# Reading a nanobody interface with a DUF3052 protein

A glutamate, negatively charged and able to accept hydrogen bonds, sits on a helix of the DUF3052 domain-containing protein from Aeromicrobium, near strands rich in nonpolar side chains. That protein was the target for the ranked series of nanobody variants described here. Every structure and binding outcome was predicted by computation, and none was measured in an experiment.

Target sequence: MSTDVTNAEKLRISDGFVVWVIGTTVEETSLLDPMPEGAEMIETRDEEEPEPVDAAILFADERTQLADSFDEVLPQLGSIPVVWVAFPVHDDQIGEDAIQELVADYGWYAVESILLDDSFAALRIEQE

Starting nanobody: AVQLQASGGGFVQPGGSLRLSCAASGFTSDDITFGWFRQAPGKEREFVSAISWVLGGTYYADSVKGRFTISRDNSKNTVYLQMNSLRAEDTATYYCAANEGFELWKPEGYDYWGQGTQVTVSS

Predicted structure:
Amino acid sequence: MSTDVTNAEKLRISDGFVVWVIGTTVEETSLLDPMPEGAEMIETRDEEEPEPVDAAILFADERTQLADSFDEVLPQLGSIPVVWVAFPVHDDQIGEDAIQELVADYGWYAVESILLDDSFAALRIEQE
Amino acid sequence: AVQLQASGGGFVQPGGSLRLSCAASGFTSDDITFGWFRQAPGKEREFVSAISWVLGGTYYADSVKGRFTISRDNSKNTVYLQMNSLRAEDTATYYCAANEGFELWKPEGYDYWGQGTQVTVSS
């Protein structure tokens, strides 16, 4: 039988976290429900005075989308303690190998791989 | 508890090939990663390759990329390491290891370890 570990817990999201979600749809953000007490998702950040975030999750279903998102947000990622790339588990557009290859071009690398559910997985990435 | 049994080691000439097998039992999580590590006498244990069990993502040390291929057979709960174009520096004891979902590269993050199998590349 399944454990009671939530997707948010698998993604290292704790009480009161501010989680920046990038490149997502409304359906994809429901993957994080239920969120820990006091935790919230934000979809936009003020570029001039960005609020602190505890985690970032980049949702991507193709390589070009991930590259565009990464180019846009890269200056902000280095200060964020927990960074994930979330992707659909079928691999005709994107997969673990493609994500590894792409983030390596920016000096980042995958350190953890998890399943969120039947449809999505995530790689935690860190700067070299 | 996850139990791992590695086999398939042996003696081979430079340029030759071997296939290692790692039979696994006792895992209940789909979030499991299997890895191969090796240790030569007098050296630290080093990462060789890893595979995400359900997702099938593969990871390789730079020193083995293009020569080694990790794969799995879900019906047999077995992970394989096909080693081609073997070199003397590949001589080591090879270990199969597993962790439940989180660590790809570091041996310290692998919770379960099999017995080693010896690979010797020599003329």

Residues are numbered sequentially along each chain, not by an antibody scheme. Each trial made substitutions in the binding loops (CDRs) of the incumbent, the best design up to that point, and was judged against it.

## The CDR2 and CDR3 loops

In trial 1, G57S, F102Y and L104I were introduced together, and binding was predicted to weaken. They gave a CDR2 glycine a small polar side chain, added a hydroxyl to a CDR3 ring, and moved a nearby branch point closer to the backbone. Neither the start nor the variant could be placed reliably on the target, so no contact explained the loss and no single substitution could be blamed.

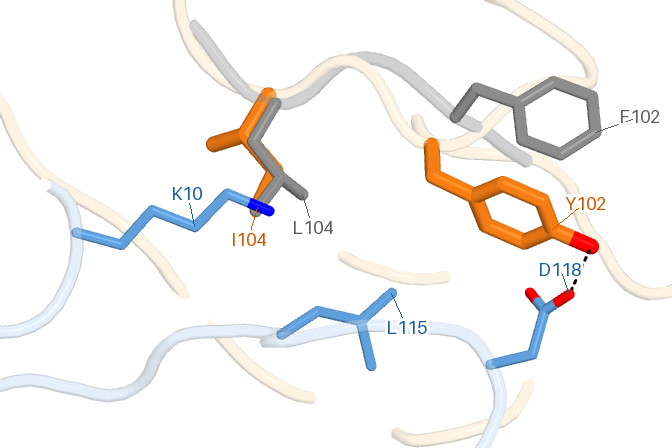
F102Y and L104I near target Lys10, Leu115 and Asp118, with the old binder laid onto the new pose, old side chains gray, new ones orange and target residues blue. Dashes in these pictures mark polar contacts in a single prediction; some don't hold up in repeat predictions, and the text doesn't count them.

As a result of T58H in trial 2, predicted affinity decreased. A compact, branched threonine in CDR2 became a larger imidazole ring, which can donate or accept hydrogen bonds. With both poses uncertain, neither side chain could be assigned a partner.

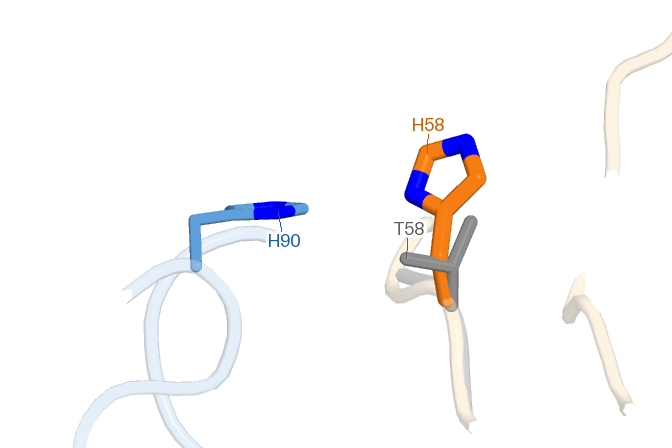
T58H near target His90, with the old binder laid onto the new pose.

Given L104V in trial 3, the model expected diminished binding. Valine is a carbon shorter than leucine and offered less nonpolar surface in CDR3, but there was no dependable structure to show whether that was the cause.

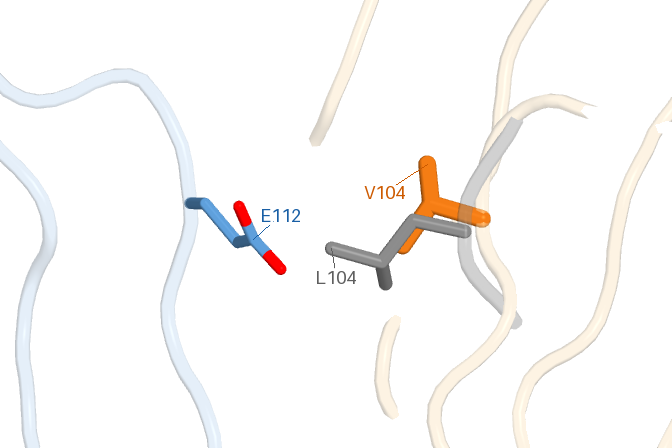
L104V near target Glu112, with the old binder laid onto the new pose.

Trial 4, L55W, gave a binder computed to be looser than the incumbent. This CDR2 position stayed hydrophobic while gaining a broad, rigid ring. The bulk may have been hard to accommodate, although the binding geometry remained unresolved.

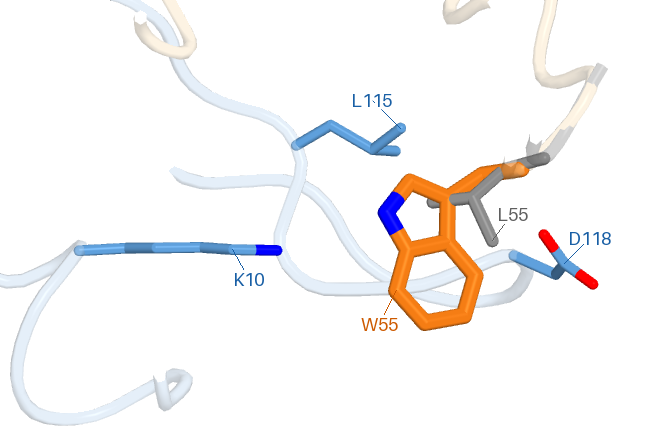
L55W near target Lys10, Leu115 and Asp118, with the old binder laid onto the new pose.

Carrying E103I, the binder of trial 5 was predicted to be weaker than the incumbent. CDR3 exchanged a negative charge for a branched hydrocarbon. Again the model settled on no arrangement of the two proteins, leaving the reason open.

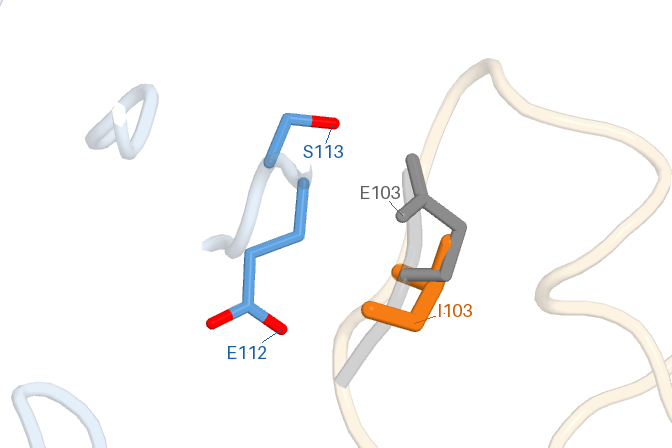
E103I near target Glu112 and Ser113, with the old binder laid onto the new pose.

## CDR1 and CDR2

When trial 6 made D31F, modelled binding went down. An aromatic ring replaced a short acidic side chain in CDR1, with no trustworthy contacts before or after. As in the previous trial, trading charge for hydrophobic surface did not help, and the start remained the incumbent.

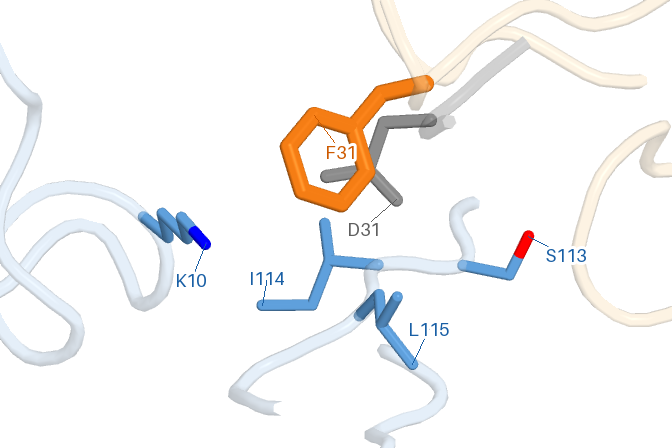
D31F with target Lys10, Ser113, Ile114 and Leu115.

With S52T introduced in trial 7, binding was predicted to improve. The complex now had a confident geometry, in which Thr52 of CDR2 hydrogen-bonded to the target's helical Glu96 and rested against it. Threonine keeps serine's hydroxyl and adds a methyl group, which plausibly supplied packing and held the hydroxyl toward its partner. This variant became the incumbent.

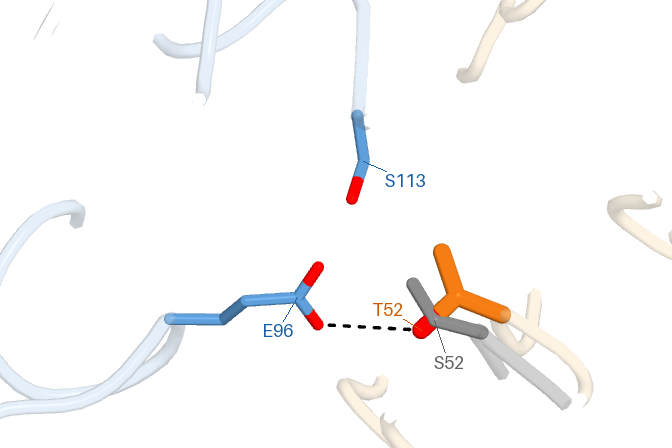
S52T with target Glu96 and Ser113.

## The target's Glu96 helix and Ser113 strand

Following G57N in trial 8, computed affinity decreased sharply. The binder's Gly57 had made a backbone hydrogen bond to target Glu96, whereas the asparagine variant could not be positioned with confidence. Glycine fits tight spaces and allows unusual backbone angles, and either property might have supported that bond.

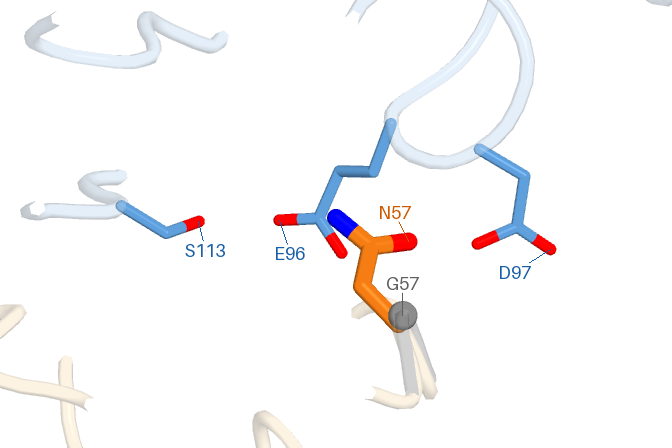
G57N laid onto the earlier design's pose, with target Glu96, Asp97 and Ser113.

Given T52S, F102Y and L104I in trial 9, the model expected greatly diminished binding. In the incumbent, Phe102 lay against target Glu112 and Ile114, and Leu104 lay along target Ala110 through Ser113. Their backbones paired with those of target Ser113 and Val111, respectively, much as neighboring strands do in a sheet. The variant had no reliable pose. Undoing the threonine at target Glu96 could account for a loss, as trial 7 suggested, but the share of the CDR3 substitutions could not be separated.

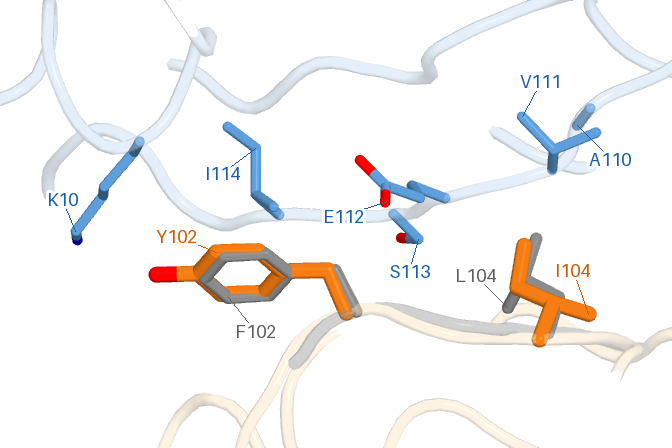
F102Y and L104I with target Lys10 and Ala110 through Ile114.

Trial 10, F102N, yielded a binder predicted to be far looser than the incumbent. A small amide replaced the ring that had covered target Glu112 and Ile114, and the placement became uncertain. Asparagine could in principle keep the backbone pairing with target Ser113, so the missing ring surface was the likelier problem.

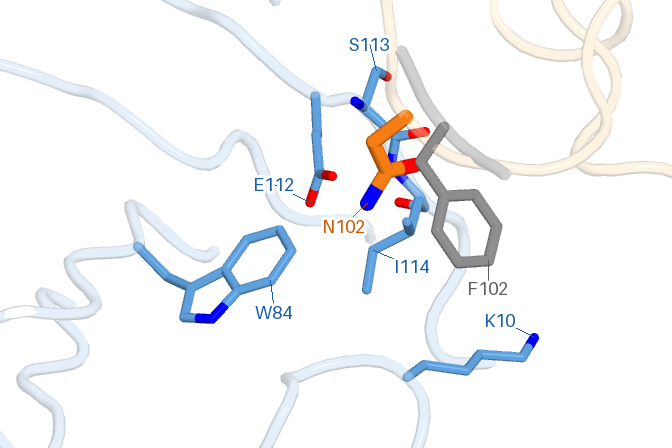
F102N laid onto the earlier design's pose, with target Lys10, Trp84 and Glu112 through Ile114.

Carrying G57K, the variant in trial 11 was modelled as a much weaker binder. A lysine might seem suited to the acidic Glu96 and Asp97 of the target, yet the pose in which the binder's Gly57 had bonded to Glu96 gave way to an unresolved one. Together with the asparagine result, this suggested that the position needed glycine's smallness or flexibility more than a complementary charge.

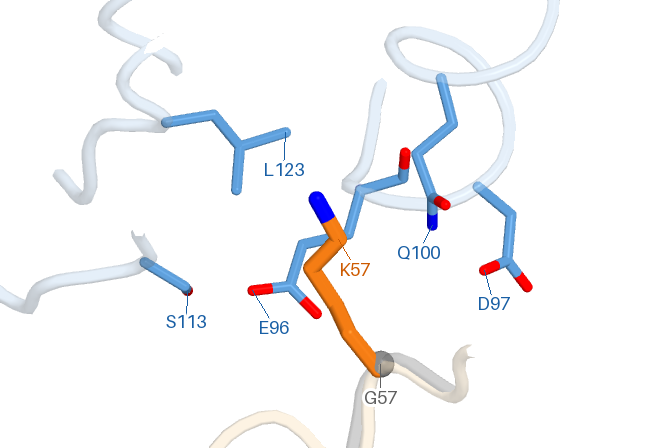
G57K laid onto the earlier design's pose, with target Glu96, Asp97 and Gln100.

When Y59N was made in trial 12, predicted binding fell steeply. Tyr59 of CDR2 had hydrogen-bonded to target Glu96 and leaned on both Glu96 and Gln100, a helical turn apart. The variant lacked a dependable pose. Asparagine can also donate hydrogen bonds, but it probably had neither the reach nor the flat surface to span that stretch of helix.

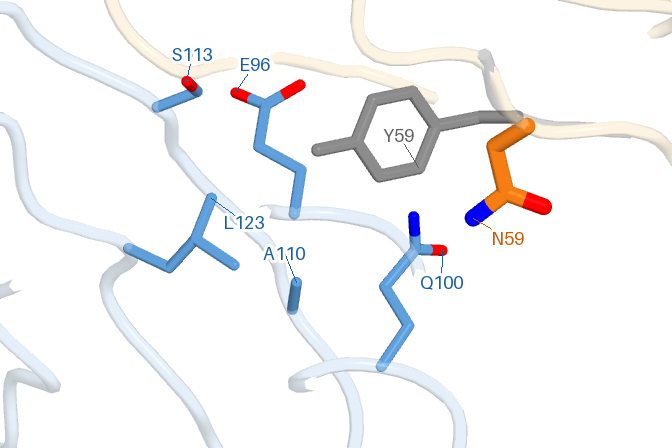
Y59N laid onto the earlier design's pose, with target Glu96, Gln100 and Ser113.

Once T52V was introduced in trial 13, binding was predicted to weaken greatly. Valine has nearly the shape of threonine but has a methyl in place of the hydroxyl, so its side chain could not hydrogen-bond to target Glu96, and the model no longer placed the binder securely. Serine had offered the hydroxyl alone and valine the branch alone. The position appeared to need both.

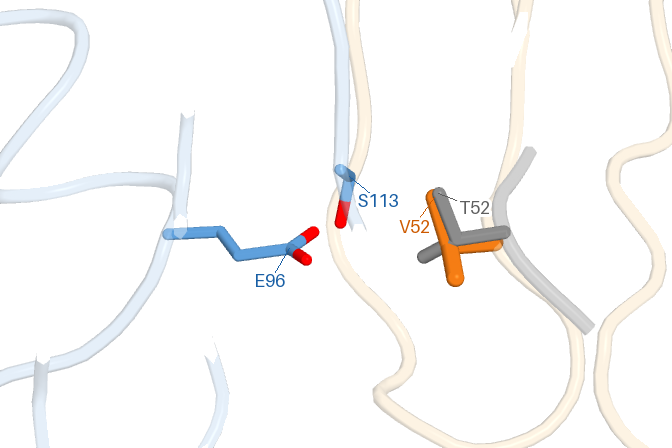
T52V with target Glu96 and Ser113.

## Along the target strand and around its Lys10

As a result of V54L, F102Y and W105Y in trial 14, expected affinity dropped a long way. In the incumbent, Val54 touched target Leu115 and Phe102 covered target Glu112 and Ile114, while Trp105 met target Tyr109 and Val111 and hydrogen-bonded to the backbone of target Ala110. The variant gave no credible pose for comparison. The longer leucine might have crowded its site, but none of these substitutions was tested alone on this incumbent.

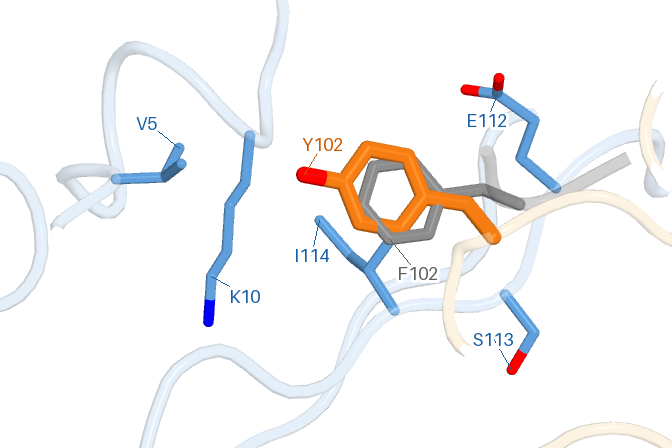
F102Y with target Val5, Lys10 and Glu112 through Ile114.

Given D31N, T58H and F102Y in trial 15, the model expected greatly improved binding. The binder's Asn31 gave up the aspartate's salt bridge to target Lys10 but still sat against target Ile114 and Leu115 and bonded to the latter's backbone. In CDR2, Thr58 had only grazed target Asp97 and Gln100, whereas His58 made backbone hydrogen bonds to both and a further bond to Asp97. In CDR3, Tyr102 kept the phenylalanine's strand contacts and also reached target Lys10.

The added contacts plausibly outweighed the lost salt bridge, but the credit belonged to the set, and all three substitutions were carried forward. T58H alone had ranked worse in the starting design, a reminder that a substitution's value may depend on the rest of the binder.

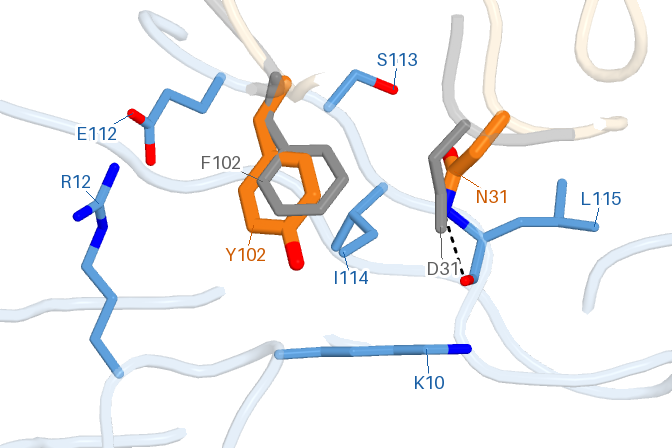
F102Y and D31N with target Lys10, Arg12 and Glu112 through Leu115.

Trial 16, W105Y, produced a binder computed to be tighter than the incumbent. Like the tryptophan before it, this CDR3 tyrosine lay against target Val111 and hydrogen-bonded to the backbone of target Ala110. Elsewhere, the binder's Tyr102 gained contact with target Arg12, while its Leu104 lost the backbone bond to target Val111. The smaller ring may have let the loop resettle, though these mixed changes did not clearly explain the gain. The substitution was kept.

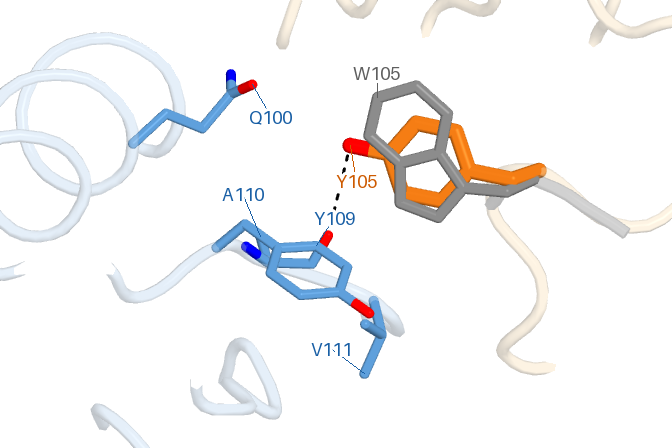
W105Y with target Gln100, Tyr109, Ala110 and Val111.

Carrying Y102L, the binder of trial 17 was predicted to be far weaker than the incumbent. Its tyrosine had nestled among target Lys10, Arg12, Trp84, Glu112 and Ile114 and hydrogen-bonded to the Lys10 backbone. Leucine retained only the packing with Glu112 and Ile114 and the backbone pairing with target Ser113. The binder's Tyr105 gained packing with target Ala110, and its Leu104 lost packing with Ser113. Hydrophobicity alone apparently could not replace the reach of an aromatic ring, and the tyrosine stayed.

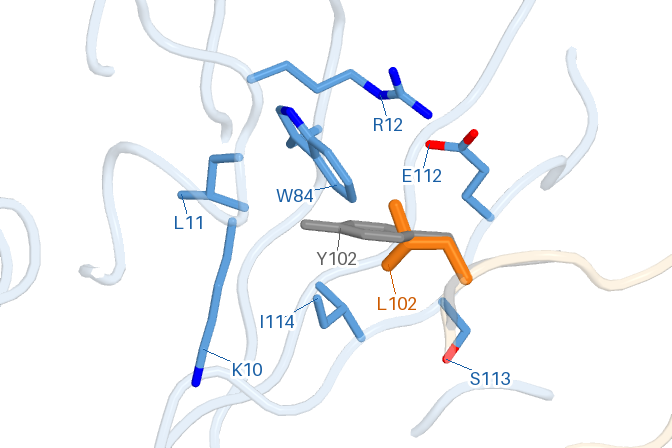
Y102L with target Lys10, Arg12, Trp84 and Glu112 through Ile114.

## The whole interface

The best design was that of trial 16, which carried D31N, S52T, T58H, F102Y and W105Y. It had a confidently modelled interface and was predicted to bind far better than the start.

Its sequence: AVQLQASGGGFVQPGGSLRLSCAASGFTSDNITFGWFRQAPGKEREFVSAITWVLGGHYYADSVKGRFTISRDNSKNTVYLQMNSLRAEDTATYYCAANEGYELYKPEGYDYWGQGTQVTVSS

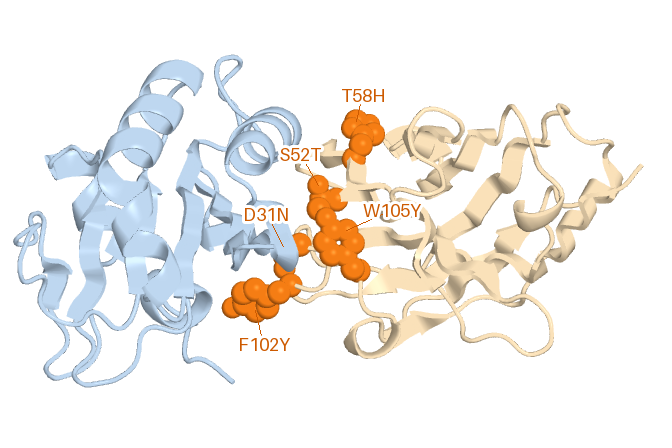
The whole complex, with the target pale blue, the binder pale orange and side chains that differ from the start as orange spheres.

At the target's helix, the predictions favor a CDR2 gathered around Glu96. In the binder, that means threonine at 52 for its hydroxyl and branch, glycine at 57 for its backbone bond, and tyrosine at 59 for its ring and hydrogen bond. His58, favored as part of a set, extends the bonding to target Asp97 and Gln100. The binder's aliphatic Val54 and Leu55 cover target Leu115, with Leu55 also meeting target Phe87, Val89 and Ala121.

Along the target's strand, the predictions favor an aromatic ring at binder position 102, whose backbone pairs with target Ser113, along with leucine at 104 and tyrosine over tryptophan at 105. A small polar residue at binder position 31 supplies a bond to the backbone of target Leu115.

The clearest things to avoid in the binder are serine or valine at 52, a side chain at 57, asparagine at 59, and loss of the ring at 102. Phenylalanine at 31, tryptophan at 55, isoleucine at 103 and valine at 104 were also disfavored, though they were tried only in the poorly placed starting design. The binder's Glu103 remains near the like charge of target Glu112, and whether another residue would suit that spot better is unknown.